# Tuning a minibinder against a DUF484 family protein

The target is a DUF484 family protein from unclassified Alphaproteobacteria.

Target sequence: MVDRPRDKPQVERDAAALAPVAPSQEIGGRDVIAYLKQHPDFLDRHPEALRLLRAPSREVGEEVVDFQHFMIERLRGELARVNLEHRTLIAASRGNLSSQGRVHKAALAILAAPSFEQLLQIVTTDLAVLLDVDIVTLGVESSASPTRLMPHGIHLLRAGTVDALLGADRNVLLQADLPGDAALFGGAAGLVRSQALLRISIGRNAPTGLLCIGARRVGRFNPGLGTELLAFLSRVLGITISQWLSPGR

Starting binder: MVREEFEELWREFQEELQELKDSGLSGEEKYSAKWEIFFRFLIGYVELRQREEEEEEEEEEEEEE

Predicted starting complex, target first:
Amino acid sequence: MVDRPRDKPQVERDAAALAPVAPSQEIGGRDVIAYLKQHPDFLDRHPEALRLLRAPSREVGEEVVDFQHFMIERLRGELARVNLEHRTLIAASRGNLSSQGRVHKAALAILAAPSFEQLLQIVTTDLAVLLDVDIVTLGVESSASPTRLMPHGIHLLRAGTVDALLGADRNVLLQADLPGDAALFGGAAGLVRSQALLRISIGRNAPTGLLCIGARRVGRFNPGLGTELLAFLSRVLGITISQWLSPGR
Amino acid sequence: MVREEFEELWREFQEELQELKDSGLSGEEKYSAKWEIFFRFLIGYVELRQREEEEEEEEEEEEEE
């Protein structure tokens, strides 16, 4: 039904000037929209068009009121959707800023360590508080020793353990729901339900380290989180350890 | 005192690293030996921290008596 001229008598003088319906072809919704875009004053010139349009699920007796009500409700729906998206983005941004603040404080504590023994103590005790997590341990790979758990959160790991856990190309691994591994967390493994594992590179041809961060909450760490902050922390720790282990310090 | 022992452990570690640097060993032999020295340092560090914790516990018990 290309042309529904129910009786567009005298108004057709202006309607005809407004690009009349193509006589032998169907006019689709795209054609109508295109025409209306070219004629923004269409409703001023053709107020009777409001009576041709049916408002969705509304009374038809007051066409102008019904159309305005329809547009108001549509705009309110769109505004509600935009507001929901905006709130979602704000919440995500606040979470990122809070995590950034924690990692910055942790990095500063590592850099400010007054001695190597204090650096090790910061890593094995203070980092858990600074990062708001439940346990932090440090493992170092040794080619000469099997895996050895030691008190105070420092462990010797068998060579190749970090690559077996993370894969050769990954520096940060986030796991959302798993039991803690006693080889990584010792006696505290029972507390761990999510974890972050960070490769610590001390230097070329140096043993690989592993910083193990455990949380008792499922999903505290999860693969959907960005890893850039933890990758930064791992680099700060690796560089700092490398500097303390340079000859002459 | 445990603190003096930490400082001595660090000094011994640094001395072993310097002796290794001055040795006639190959580059690969030096790297391997360097990290064995480091692992001995880590073990000694953990032992000293454990002793420090035990001494703190003893002081608390004496204060309660």

Structures and outcomes here are computed rather than measured, with each swap's effect read from how a prediction model scores the interface.

## The strands around target V140

Step 1 makes W35→L and F39→Y on the binder's second helix. W35 lies against target A206, P207 and L245 and hydrogen-bonds to the N205 backbone, while F39 covers target V140, E141, S142, L156 and P207. The variant ranks worse than the starting design, which remains the template. The model cannot place it reliably, so no contacts explain the drop.

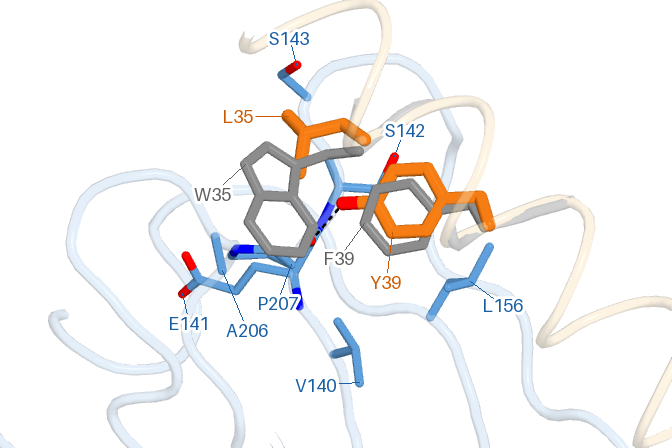
W35→L and F39→Y near target V140, S142, L156 and P207, with old side chains gray, new ones orange and target residues blue. Dashes in these pictures mark polar contacts in a single prediction; the text counts only contacts that most of the models share.

Step 2 tries W35→N and F39→I at the same two aromatic sites. This design is far superior by the score and becomes the template. N35 hydrogen-bonds to target S143 and the backbone of E141 and S143, and I39 rests on V140, S142 and L156. Binder L17, F38 and L42 also pick up target L245, V140 and I154, respectively. Shedding two bulky rings probably lets the helix settle closer, with asparagine suiting the polar strand end, though neither swap is tested alone.

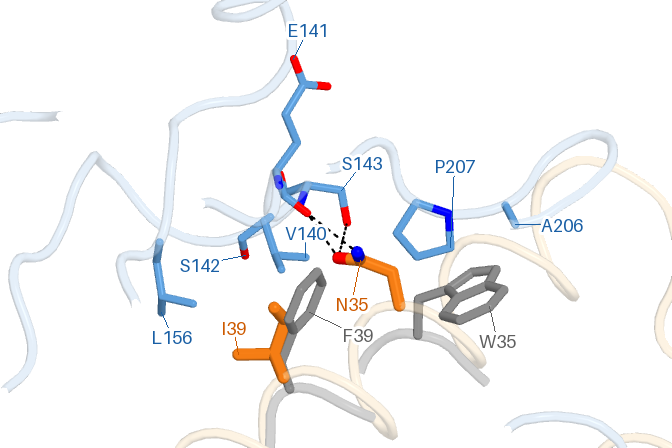
W35→N and F39→I beside target V140 through S143 and L156.

## Target H152 and the hydrophobic floor

Step 3 pairs F6→M, on the first helix where F6 touches target E117, with Q50→L, where Q50 hydrogen-bonds to target H152. It ranks far worse. M6 still meets E117, and L50 leans on P151 and H152 without the hydrogen bonds. Losing those is a plausible cause, but the methionine may contribute.

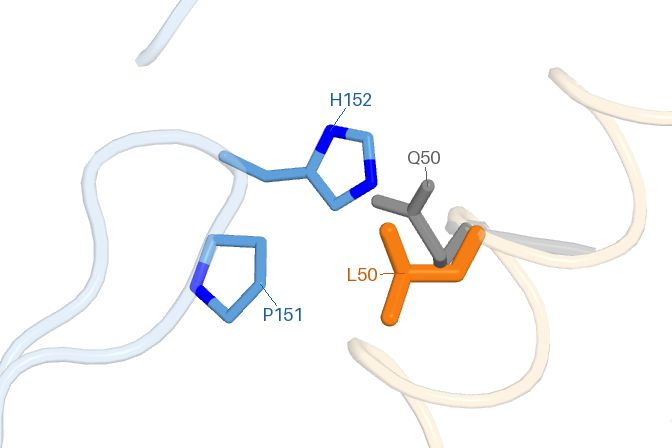
Q50→L next to target P151 and H152.

In step 4 the swaps are Q18→N and L42→A. Q18 only grazes target P247 and G248, whereas L42 sits on V140 and I154. The result is far inferior to the template, with no dependable pose. Alanine would presumably leave a hollow over those greasy side chains.

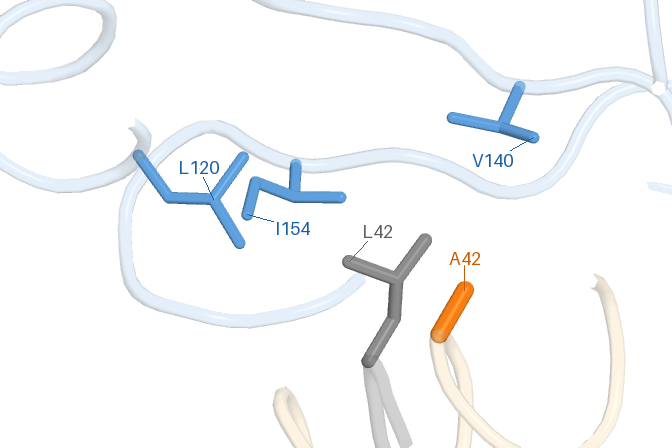
L42→A over target L120, V140 and I154.

Step 5 combines L42→F, at that same site, with E53→Y, where the glutamate lies against target H152. The pair ranks far worse, and its position on the target is uncertain. Either ring could be too bulky, but there are no contacts to tell us.

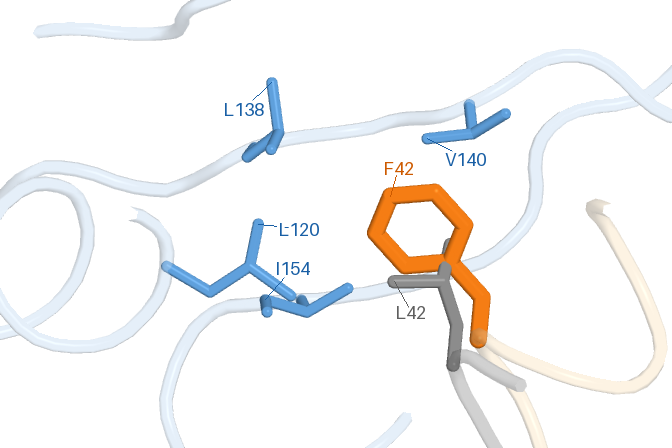
L42→F among target L120, L138, V140 and I154.

Step 6 neutralizes two charges with R49→Q and E53→Q. Both original residues touch target H152, and R49 also hydrogen-bonds to T124. By the score this is far inferior, and no convincing complex emerges. Glutamine may lack the reach of arginine, although the change at 53 clouds that reading.

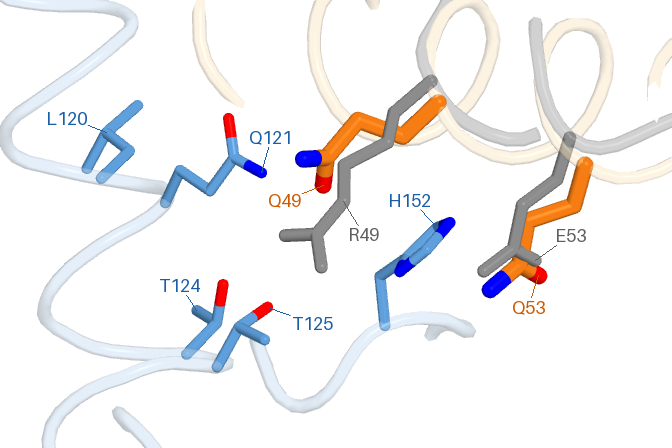
R49→Q and E53→Q near target Q121, T124 and H152.

## The patch formed by target F116 and L245

Step 7 brings F13→H, where F13 contacts target L245, and I39→L, where I39 contacts V140, S142 and L156. It ranks far worse and yields no trustworthy pose. Histidine is likely a poor partner for leucine, and position 39 may be sensitive to side-chain shape as well as size.

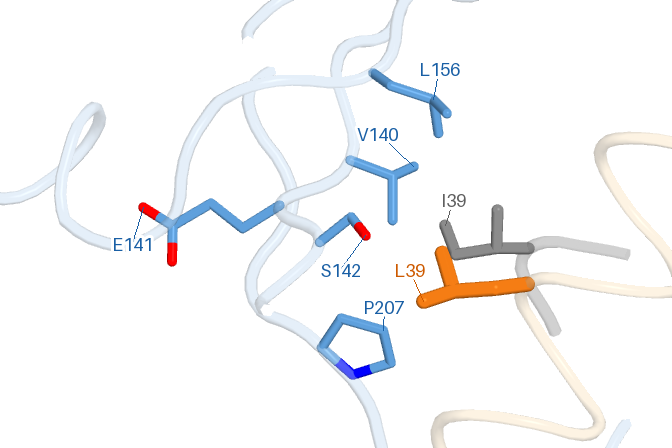
I39→L facing target V140, S142 and L156.

Step 8 introduces W10→Y and F41→Y. W10 rests on target F116 and W244, and F41 on F116. The design ranks better and takes over as the template. Y10 keeps both partners and hydrogen-bonds to the R249 backbone, while Y41 adds L120 and a hydrogen bond to the E117 backbone. Elsewhere, binder F13 reaches target F116, Q14 bonds to the S246 backbone, and R49 meets Q121. Tyrosine seems to suit the rim of this patch, offering a ring for packing and a hydroxyl for backbone partners, though the two swaps share the credit.

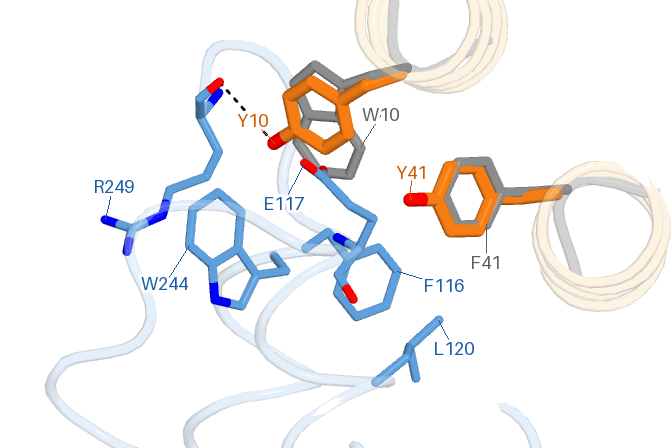
W10→Y and F41→Y around target F116, E117, L120, W244 and R249.

## Along target E117, L120 and Q121

Step 9 makes I43→E and Y45→W. I43 just brushes target R148 and M150, while Y45 lies across E117, L120 and I154 and hydrogen-bonds to the Q121 backbone. The ranking is essentially unchanged, so the template stays. E43 forms a salt bridge with R148, and W45 spreads onto H152 and bonds to the E117 backbone. However, binder I39 loses target V140 and R49 loses Q121, so gains and losses may cancel.

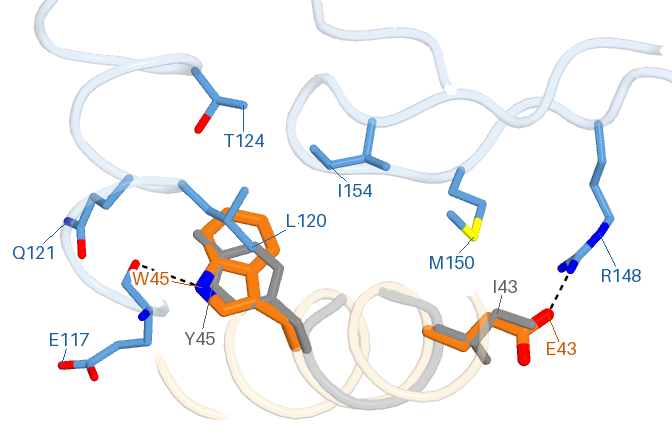
I43→E and Y45→W with target R148, E117, L120, Q121 and I154.

Step 10 applies Y41→K and Y45→S to the tyrosines that together cover target F116, E117, L120 and I154. The variant is far inferior by the score, and the model finds no reliable placement. Removing both rings probably uncovers hydrophobic surface and gives up their backbone hydrogen bonds.

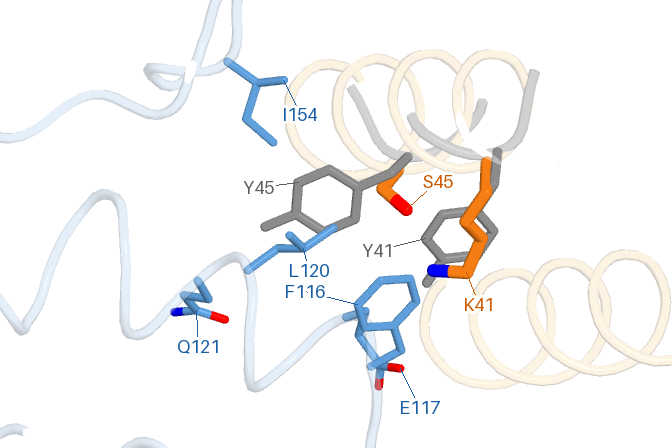
Y41→K and Y45→S laid onto the template's pose, near target F116, E117, L120 and Q121.

Step 11 returns to L42→F, now with Q18→K. In this template L42 touches target L120, V140 and I154, and Q18 still skims P247 and G248. It ranks far worse. K18 makes no lasting contact. F42 reaches F116, L120, M150, P151, I154 and L245 but leaves V140, while binder F13 and F38 lose target F116 and Y31 loses P207. The larger ring appears to displace its neighbors, so touching more residues need not mean fitting better.

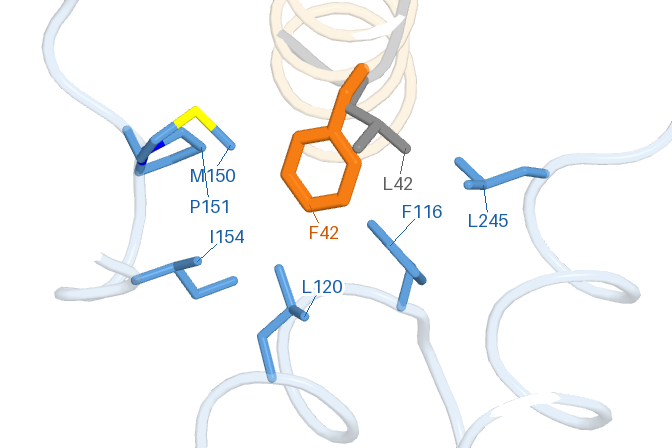
L42→F amid target F116, L120, M150 and I154, with the old binder laid onto the new pose.

In step 12, F6→I alters the contact with target E117, and R49→D replaces the arginine lying on Q121 and H152. The score puts this far below the template. I6 retains E117, and D49 hydrogen-bonds to H152 but misses Q121. Binder Y41 and Y45 both lose their bonds to the target backbone, which suggests that the short acid fails to keep this stretch seated, though I6 cannot be cleared.

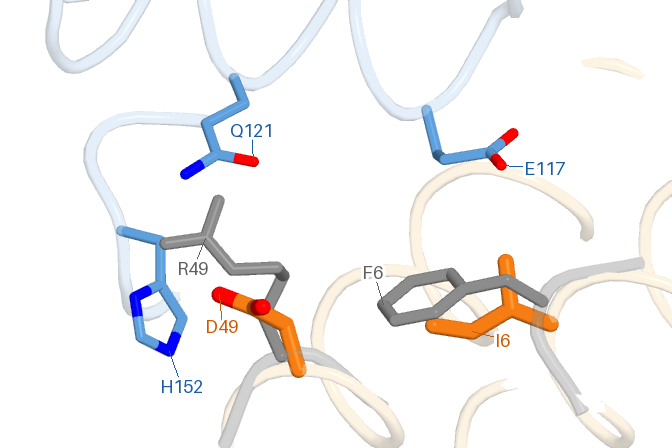
R49→D and F6→I with target E117, Q121 and H152.

## Around target P207

Step 13 tests F38→V and I39→F. F38 spans target F116, V140, P207 and L245, and I39 lies beside it on V140, S142 and L156. This ranks far worse, without a credible pose. Valine is probably too small to span those partners, and the ring at 39 may bring back the crowding suspected in the starting design.

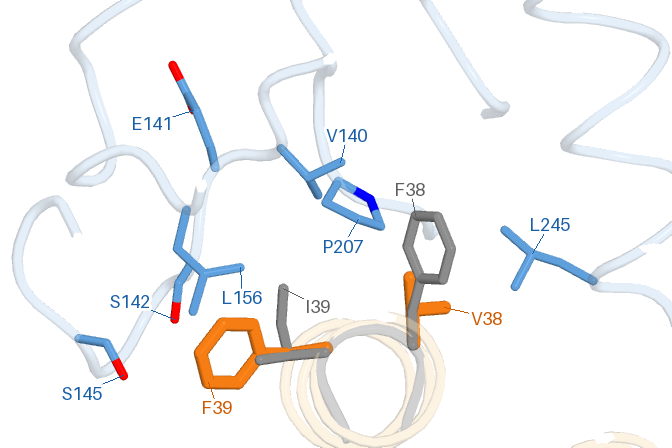
F38→V and I39→F laid onto the template's pose, near target V140, L156, P207 and L245.

Step 14 makes Y31→T and E53→K. Y31 rests on target N205, A206 and P207, while E53 only just reaches H152. The outcome is far inferior. Neither new residue holds a contact, and the binder adopts a different pose. The tyrosine may anchor one end of the helix, though the charge reversal could matter too.

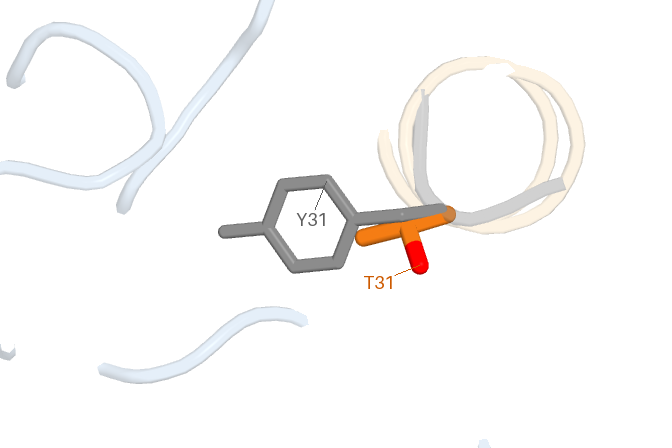
Y31→T, with the old binder laid onto the new pose and no target residue close enough to draw.

## Target Q121 and the C-terminal tail

Step 15 couples Q18→N, at the glancing contact with target P247 and G248, to R49→I, at the contact with Q121 and H152. It ranks far worse, and no pose is dependable. A short, branched hydrocarbon seems ill suited to these polar partners.

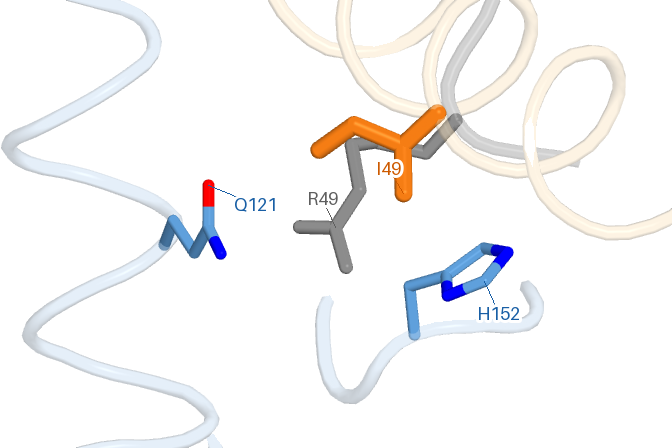
R49→I laid onto the template's pose beside target Q121 and H152.

Step 16 changes the same two residues with Q18→Y and R49→E. By the score, it is far inferior. Y18 lies on target P247 and G248, and E49 hydrogen-bonds to Q121 and touches H152. Yet binder Q14 loses its bond to the target R249 backbone, and N35 loses its bonds to S143. The new local contacts may come at the cost of seating elsewhere.

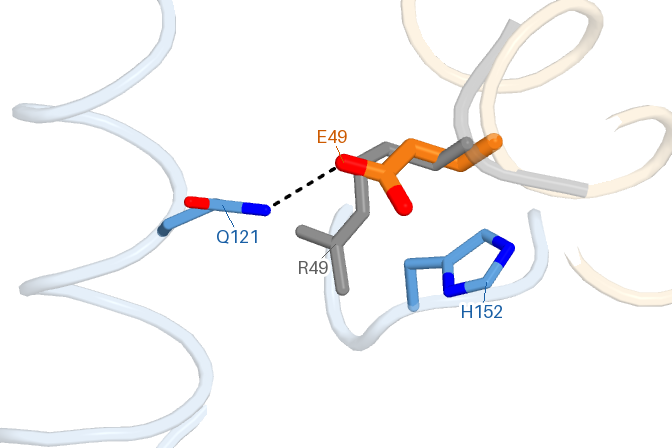
R49→E beside target Q121 and H152.

Step 17 makes Y10→L and L17→I. Y10 touches target F116 and W244 and bonds to the R249 backbone, while L17 sits on L245 and P247. The variant ranks far worse. L10 keeps only F116, and I17 only P247. Binder F13 also slips off F116, and Q14 loses the S246 and G248 backbone, so the first helix has probably loosened its hold on the tail.

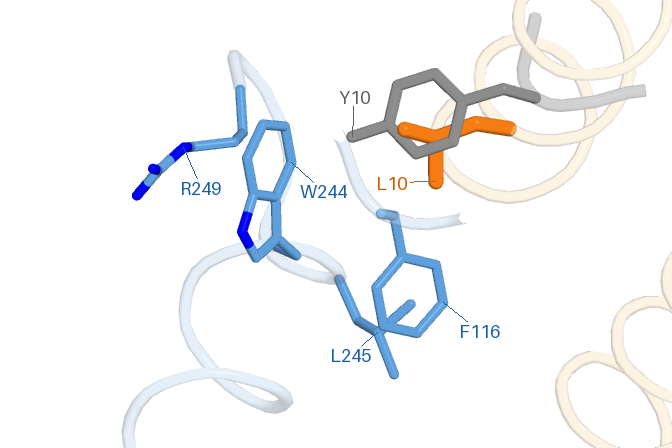
Y10→L near target F116, W244, L245 and R249.

## What the target wants

The best design comes from step 8 and carries W10→Y, W35→N, F39→I and F41→Y. It ranks far better than the start, with a confidently predicted interface.

Final binder: MVREEFEELYREFQEELQELKDSGLSGEEKYSAKNEIFIRYLIGYVELRQREEEEEEEEEEEEEE

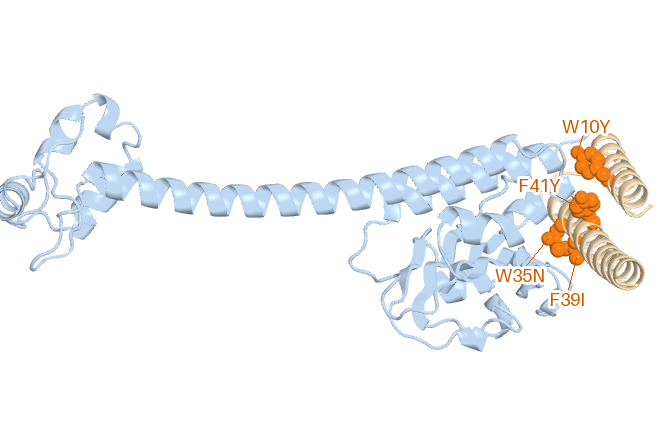
The final complex, with the target pale blue, the binder pale orange and the changed side chains as orange spheres.

The predictions favor a closely fitted hydrophobic center, with binder F13, L17, F38, I39 and L42 covering target F116, L120, V140, I154, L156 and L245. Leucine at 42 and isoleucine at 39 fare best among the residues tried. The rim favors aromatics: tyrosines at 10 and 41 that also bond to target backbone, Y31 on the P207 loop, and Y45, where tryptophan appears tolerated.

At the edges, the predictions favor polar side chains: binder N35 at target S143, Q14 along the tail backbone, R49 against Q121 and H152, and Q50 bonding to H152. They disfavor rings at 39 or 42, shrinking the central hydrophobic residues, stripping the rim aromatics and replacing R49. Since every step changes two residues, these single-position preferences remain inferences.